Minibinder variants against a Sphingobium integron gene cassette protein

Target sequence: MIISFIDERFELVDTDNFRELKLAATAPLPPRMLKDQLGRIDGDHVWVGEPWFLAQPCAESHEWVGLFRQMKEYASGMGWVDSSGAIRVHIETSHDESITG

Starting binder: GSQRFNLMPIRIGSHTFLFDPKHASSARRALRRARRLGLSRAEIRELARAIYRLAKDNPEIRREALAVIQ

Folding the sequences together gives this model.
């Protein structure tokens, strides 16, 4: 699943793909916008609280919430969940790779 | 660069379990979740058989799955 920046807000897309969790951006995002909407910045990662995920439209599905929690348990075993329960999300900026040569 | 999860889905009836064949704790978590969801003994054995098949390179996981199958 992918956190995308659309219309000045972050939203979750590709929500049925539990093999991947990233923030995808076409340009570097201002740190304040990441902090205000998502959470703590940590190098190439942002720590996103479970409430943000559970506020997404896909979380209206009990089946999706169950799978999301299984993914969070896996992430916790890998050290990708902090003491507040926030999940580490890799920030991928593809703009530099998309510039035409 | 993306963060990758080595999670394989296993479907048993109407339930789906995410499983990592490289980590024994993942097998224990899946089987525990199946019990919490109230799956039948037969359904839990079916899950254990799928875990066994997917974890062909992990003897620890295979031993845990066999203990449930038998």
């Amino acid at each position: 699943m992918i956190i995308s920046f659309i219309d000045e807000r972050f939203e979750l897309v590709d929500t049925d793909n539990f093999r991947e969790l990233k923030l995808a951006a076409t340009a570097p995002l201002p740190p304040r916008m990441l902090k205000d909407q998502l959470g703590r910045i940590d190098g190439d990662h942002v720590w996103v609280g479970e409430p943000w995920f559970l506020a997404q439209p896909c979380a209206e599905s009990h089946e999706w919430v169950g799978l999301f929690r299984q993914m969070k348990e896996y992430a916790s075993g890998m050290g990708w969940v902090d003491s507040s329960g926030a999940i580490r999300v890799h920030i991928e900026t593809s703009h530099d790779e998309s510039i035409t040569g | 660069g993306s963060q990758r999860f080595n999670l394989m889905p296993i479907r048993i009836g109407s339930h789906t379990f995410l499983f990592d064949p490289k980590h024994a704790s993942s097998a224990r978590r899946a089987l525990r979740r199946a019990r919490r969801l109230g799956l039948s003994r037969a359904e839990i054995r079916e899950l254990a058989r799928a875990i066994y098949r997917l974890a062909k390179d992990n003897p620890e996981i295979r031993r845990e799955a066999l203990a449930v199958i038998q």

None of these binders was made or assayed, so all structures and binding effects are computed predictions.

1. The first variant carried p.Phe5Tyr, in a binder loop where phenylalanine packed against target Arg19, Leu21, Met71, Tyr74 and Trp80 and made a backbone hydrogen bond with Arg19. With this substitution, predicted binding improved, and the variant became the baseline. Tyrosine kept those contacts and also reached target Glu20 and Ala75, while binder Gln3 gained a hydrogen bond to target His45. The added hydroxyl probably let the ring fill its largely hydrophobic site more completely.

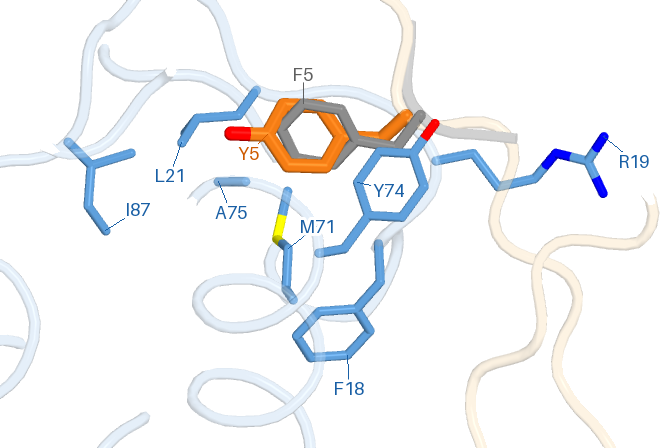
The p.Phe5Tyr site near target Arg19, Met71 and Tyr74, with the old side chain gray, the new one orange and target residues blue. Dashes in these pictures mark polar contacts in a single prediction; the text goes by what most predictions agree on, which may be fewer bonds.

2. The substitution p.Leu18Ile altered a second-strand residue that lay against target Phe18, Leu67 and Gln70, its backbone hydrogen-bonded to Gln70. The predicted outcome was a large loss, and the baseline stood. No reliable binding pose emerged. Moving the branch closer to the backbone may have disturbed packing in this particular sequence.

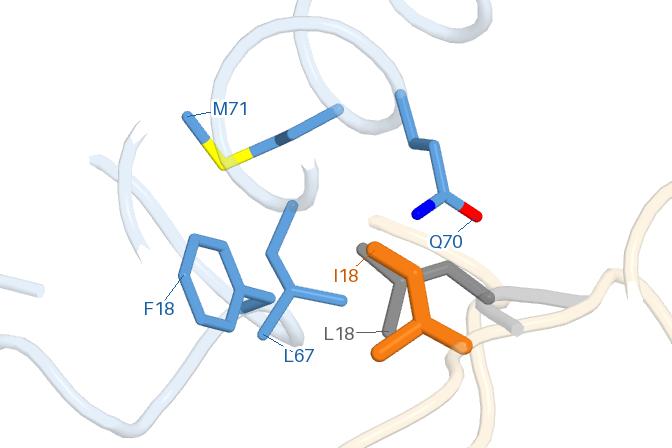
The p.Leu18Ile site with target Phe18, Leu67, Gln70 and Met71.

3. In the first strand, p.Pro9Gln replaced a proline with no consistent target contact. When it was modeled, the complex was destabilized, and the substitution was set aside. Glutamine bonded to the backbone of target Asp16, but binder Thr16, Asp20 and Arg33 lost polar links to target Gln70, Tyr74 and Glu73, respectively. Here the gain apparently did not cover the losses.

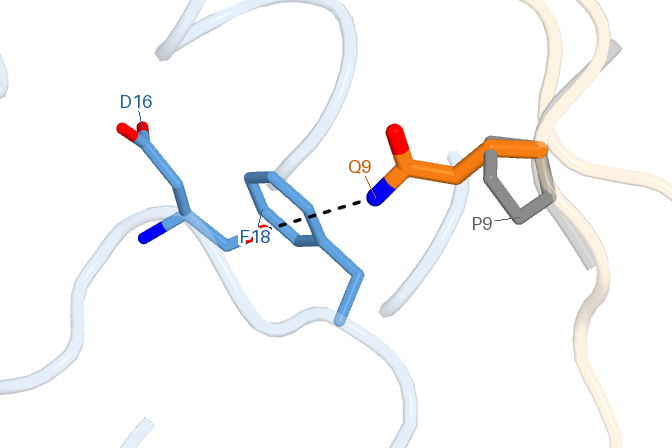
The p.Pro9Gln site with target Asp16 and Phe18.

4. This variant combined p.Gln3Ala with p.Leu18Ile. Binder Gln3 had hydrogen-bonded to target His45 and Arg88 and rested on Trp80, while Leu18 covered target Phe18 and Leu67. Once both were introduced, the predicted interaction weakened sharply, and neither was kept. The binder could not be placed with confidence. Alanine cannot make glutamine's side-chain bonds, but p.Leu18Ile alone had already been as disruptive.

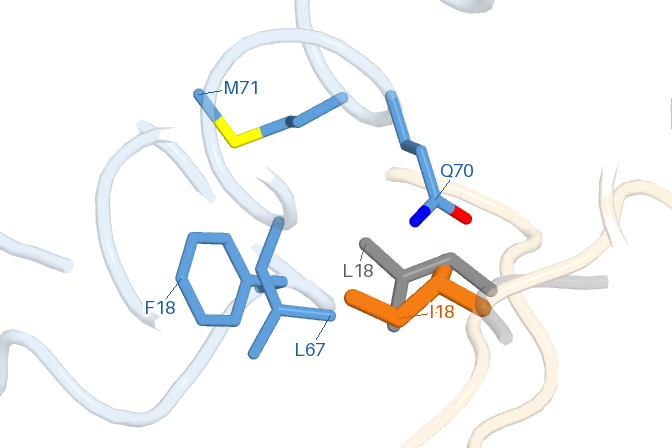
The p.Leu18Ile site in the double variant, with target Phe18, Leu67 and Gln70.

5. Next came p.Tyr5Arg and p.Arg33Ile. Binder Tyr5 had occupied the site around target Met71 and Trp80, and Arg33, in the first helix, had formed a salt bridge with target Glu73. Predicted binding moved steeply downward, leaving the baseline in place. No dependable pose was found. Putting a charge among hydrophobic residues and removing a salt bridge were both plausible causes.

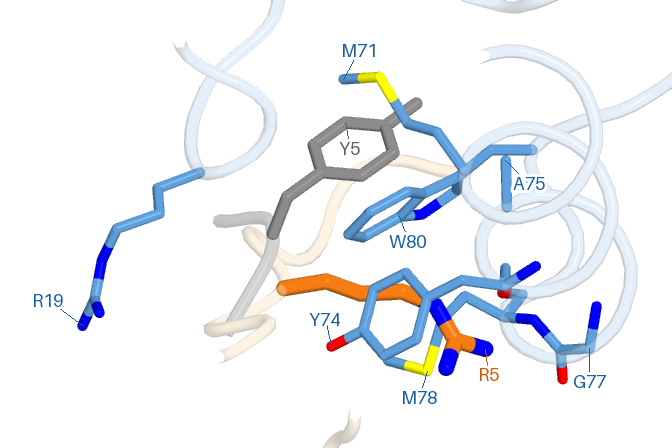
The p.Tyr5Arg variant laid onto the earlier pose, with target Met71, Tyr74 and Trp80.

6. The pair p.Asn6Met and p.Leu18Asn changed a loop residue whose backbone bonded to target Tyr74 and the leucine facing target Phe18 and Leu67. The modeled interface was far worse than the baseline's, and the pair was dropped. The binder's position became uncertain. A polar asparagine probably suited that nonpolar patch poorly, although its effect was not isolated.

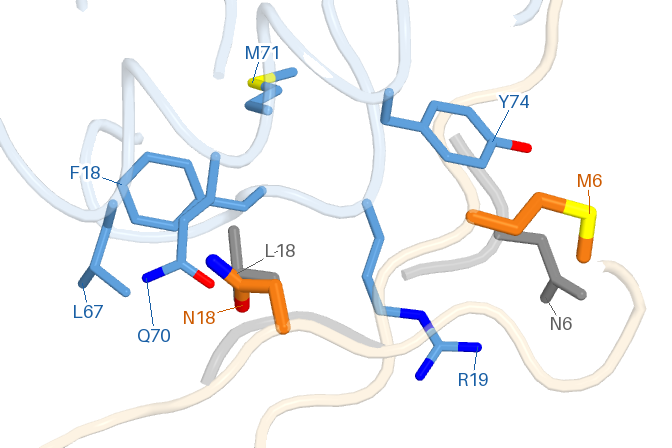
The p.Asn6Met and p.Leu18Asn variant laid onto the earlier pose, with target Phe18, Leu67 and Tyr74.

7. The substitutions p.Leu7Glu and p.Arg29Tyr replaced a loop leucine packed on target Met71 and Tyr74 and a helix arginine that only grazed target Glu73 and Tyr74. Together they greatly weakened predicted binding and were discarded. Glu7 kept Tyr74 and made a backbone bond to target Arg19, but lost Met71. Tyr29 leaned on Glu73, which lost its salt bridge to binder Arg33. Either lost contact may have mattered.

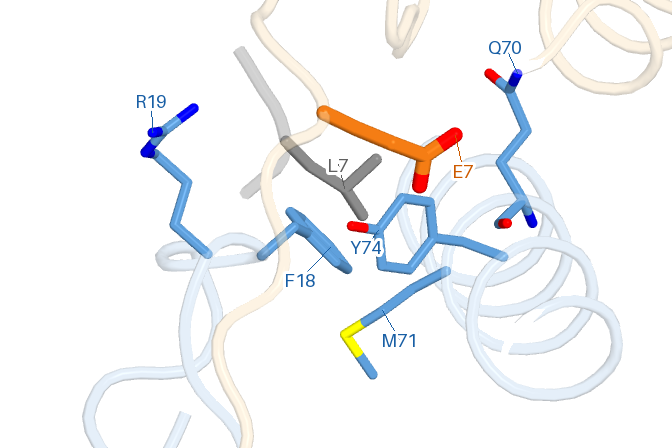
The p.Leu7Glu site with target Arg19, Met71 and Tyr74.

8. This variant joined p.Pro9Gln to p.His15Arg, at two strand positions without steady target contacts. The predicted outcome was an improvement, and both entered the baseline. Gln9 bonded to the backbone of target Asp16 and Phe18 and packed on Arg19. Binder Arg15 and Arg33 formed salt bridges with target Glu63, and Arg29 with Glu73, although Tyr5 and Thr16 lost backbone bonds. Since Gln9 alone had been unfavorable, Arg15 probably tipped the balance by engaging the acidic target helix.

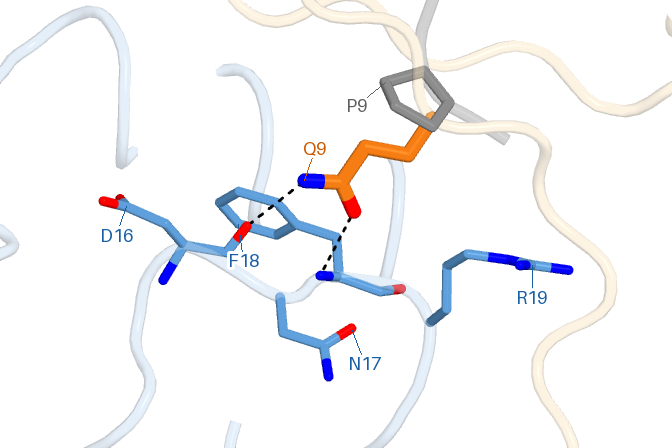
The p.Pro9Gln site in the double variant, with target Asp16, Phe18 and Arg19.

9. The substitution p.Asp57Arg reversed a charge in a binder loop away from the target. The modeled complex was strongly destabilized, so Asp57 stayed. Arginine made no steady contact either, yet binder Gln9 lost its hold on target Asp16, Phe18 and Arg19 while Tyr5 and Leu18 regained backbone bonds. Local contacts did not explain this distant effect.

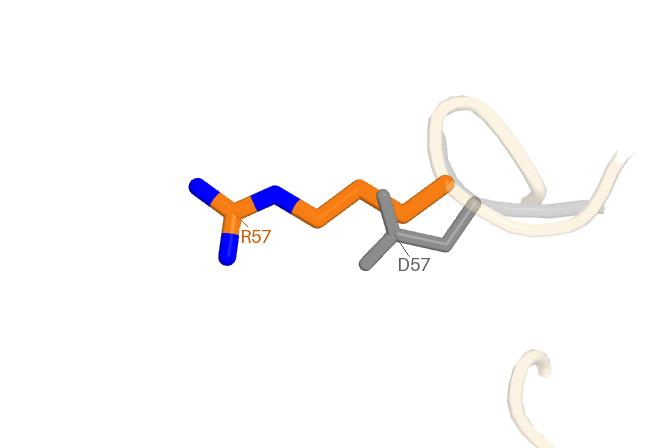
The p.Asp57Arg site, with no target residue close enough to be drawn.

10. With p.Arg29Val, the binder gave up the arginine paired with target Glu73. The predicted interaction weakened greatly, and the baseline was retained. Valine hardly reached Glu73, and binder Gln9 again lost its contacts. A short, uncharged side chain apparently could not replace the salt bridge.

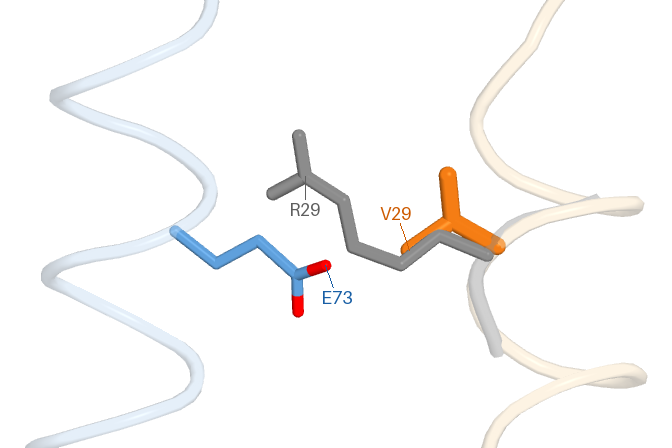
The p.Arg29Val site with target Glu73, the old binder laid onto the new pose.

11. The loop substitutions p.Arg4Leu and p.Leu7Phe were tried together. Binder Arg4 had brushed target Tyr74 and Trp80, while Leu7 packed on Met71 and Tyr74 and made a backbone bond to Arg19. Predicted binding fell a long way, and neither was adopted. No convincing pose remained, and this variant alone could not apportion the loss.

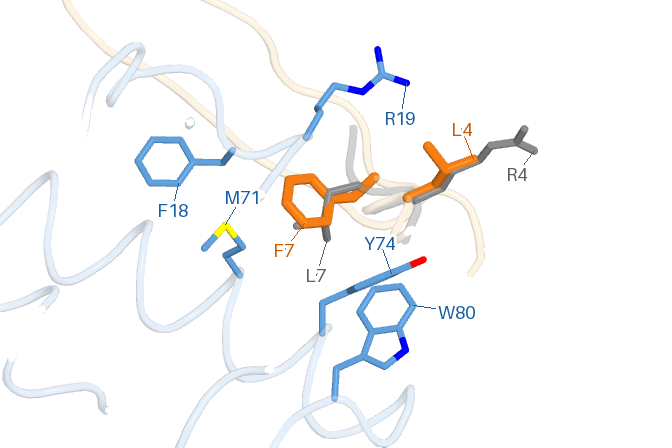
The p.Arg4Leu and p.Leu7Phe sites with target Met71, Tyr74 and Trp80.

12. The substitution p.Gln9Ile removed the amide that bonded to the backbone of target Asp16 and Phe18. The computed interface was much poorer than the baseline's, and Gln9 was kept. Isoleucine found no stable contact, and binder Gly1 lost its bond to target His90. The exposed target backbone probably called for a hydrogen-bonding partner.

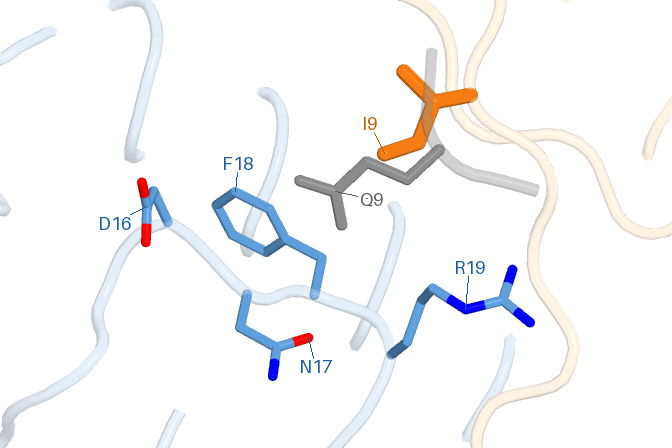
The p.Gln9Ile site with target Asp16, Phe18 and Arg19.

13. Here p.Leu7Phe was tried alone, at the leucine against target Met71 and Tyr74. Predicted binding was greatly weakened, and the baseline held. Phenylalanine kept the same partners, but binder Arg29 lost its salt bridge with target Glu73. The larger ring may have shifted the binder, though the contacts hardly accounted for so large a drop.

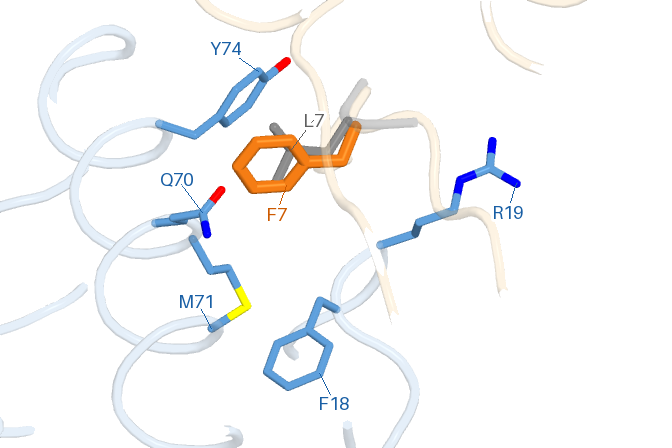
The p.Leu7Phe site with target Arg19, Met71 and Tyr74.

14. This variant carried p.Gly1Thr and p.Arg15Asn. The backbone of binder Gly1 had bonded to target His45 and His90, and Arg15 had paired with target Glu63. The predicted outcome was a loss, and both were rejected. Thr1 only skimmed His90, Asn15 made no steady contact, and Gln9 lost part of its grip. Binder Arg11 took over Glu63 from Arg15 and Arg33, apparently without making up for these changes.

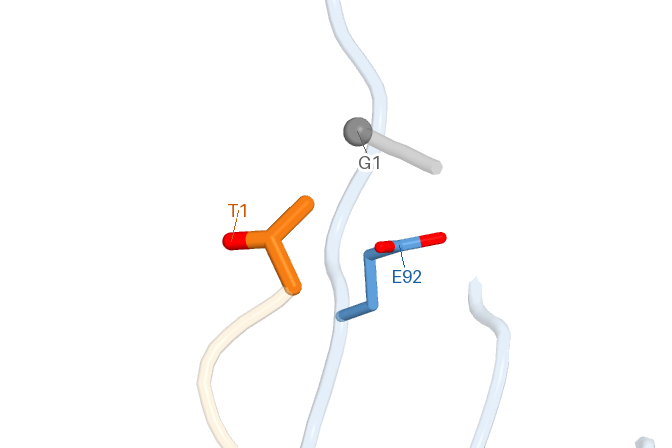
The p.Gly1Thr site with target Glu92, the old binder laid onto the new pose.

15. The substitution p.Leu18Phe enlarged the side chain resting on target Phe18 and Leu67. When it was modeled, the complex was severely destabilized, and it was not carried forward. No trustworthy pose was obtained. The patch may have lacked room for a rigid ring.

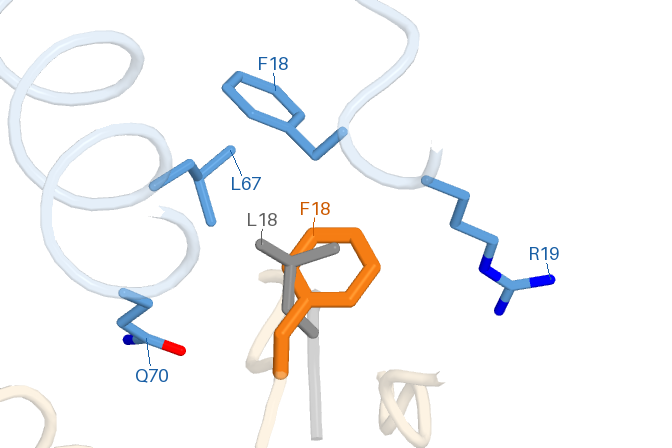
The p.Leu18Phe site with target Phe18, Leu67 and Gln70.

16. The pair p.Gln9Arg and p.Arg29Pro replaced the binder's links to the target Asp16–Arg19 loop and to Glu73. Once they were introduced, the predicted interaction weakened greatly, and the baseline was unchanged. Arg9 bonded only to the Asp16 backbone, Pro29 touched Glu73 without a salt bridge, and binder Arg15 and Arg33 both lost target Glu63. Proline may also have strained the binder helix.

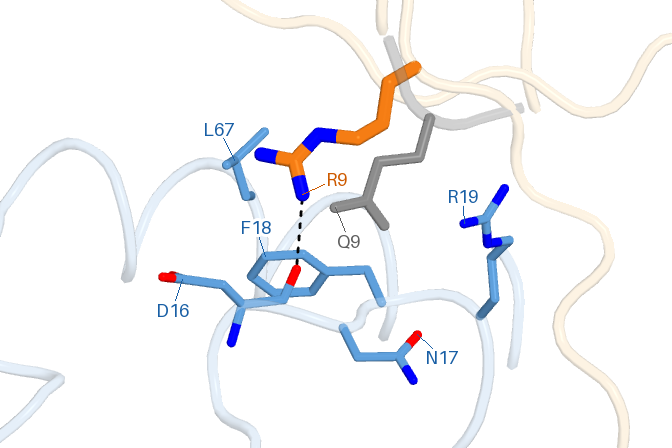
The p.Gln9Arg site with target Asp16, Phe18 and Arg19.

17. The substitution p.Leu18Ile was tried on the baseline containing Gln9 and Arg15, where leucine touched target Phe18 and Leu67 but no longer Gln70. Predicted binding moved upward, and the variant became the baseline. Isoleucine packed on all three, and binder Thr16 gained contact with target Phe18. Given its effect in variant 2, isoleucine probably fitted only after Gln9 and Arg15 had adjusted how the strands sat on the target.

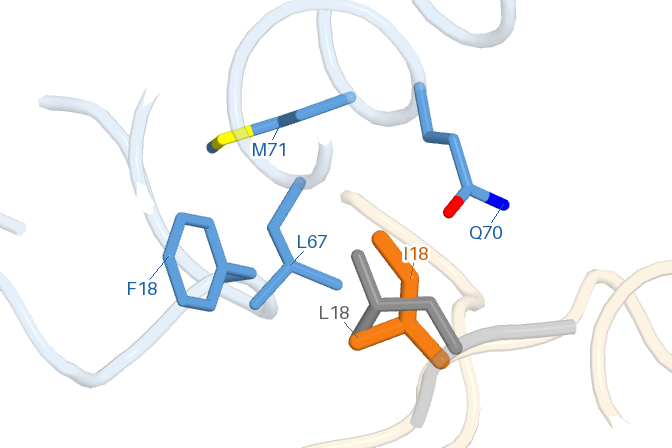
The p.Leu18Ile site with target Phe18, Leu67, Gln70 and Met71.

18. This variant combined p.Asn6Pro and p.Arg29Ala. The backbone of binder Asn6 had bonded to target Tyr74, while Arg29 lay on target Gln70 and paired with Glu73. The modeled interface was worse than the baseline's, and neither was retained. Pro6 packed on Tyr74 without the bond, Ala29 lost contact, and binder Leu7 left target Met71. Either missing polar link could have contributed.

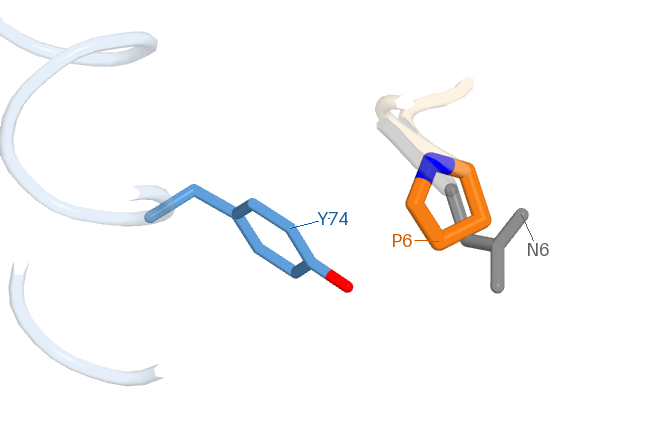
The p.Asn6Pro site with target Tyr74.

19. The substitutions p.Gly1Ala and p.Tyr5Met changed the glycine bonded to target His90 and the ring lodged among target Met71, Tyr74, Ala75 and Trp80. They weakened predicted binding and were left out. Ala1 scarcely met His90, and binder Gln3 lost its bond to target His45. Met5 kept most of tyrosine's partners and made a backbone bond to target Arg19, but missed Ala75. Looser packing and a less anchored terminus were both possible reasons.

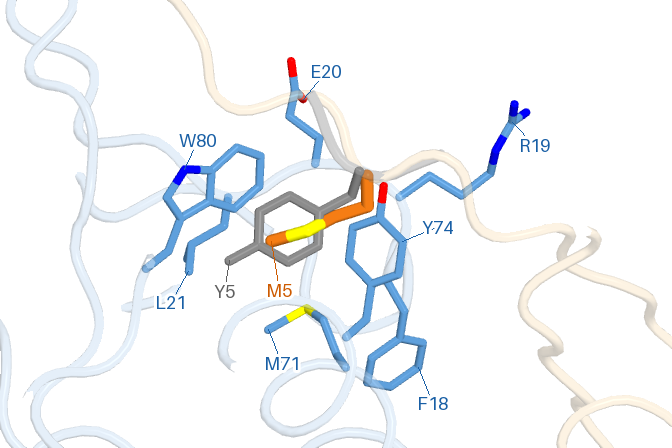
The p.Tyr5Met site with target Leu21, Met71, Tyr74 and Trp80.

The best design was variant 17, carrying p.Phe5Tyr, p.Pro9Gln, p.His15Arg and p.Leu18Ile. It was predicted to bind far better than the starting binder, with a confidently modeled interface.

Final binder: GSQRYNLMQIRIGSRTFIFDPKHASSARRALRRARRLGLSRAEIRELARAIYRLAKDNPEIRREALAVIQ

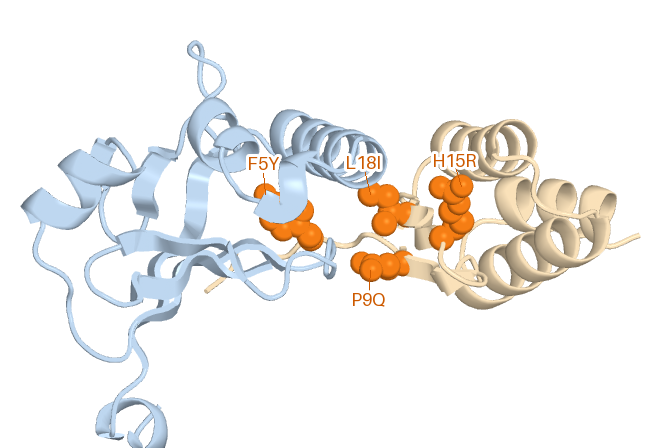
The final complex, with the target pale blue, the binder pale orange and the substituted side chains as orange spheres.

The predictions favored a hydrophobic center: tyrosine at binder position 5 among target Leu21, Met71, Tyr74, Ala75 and Trp80, leucine at 7 on Met71 and Tyr74, and a branched aliphatic residue at 18 on target Phe18 and Leu67. Around it they favored hydrogen bonds, from binder Gln9 to the target backbone at Asp16 and Phe18, and from Gly1 and Gln3 to target His90, His45 and Arg88. Arginines at binder positions 15, 29 and 33 complemented target Glu63 and Glu73.

The predictions disfavored phenylalanine at binder position 7 or 18, isoleucine at 9, removal of those arginines and charge reversal at the distant Asp57. Charged or polar replacements in the center also fared poorly, though they were only tried alongside other substitutions. Context mattered: Gln9 was favored only together with Arg15, and Ile18 only once both were present.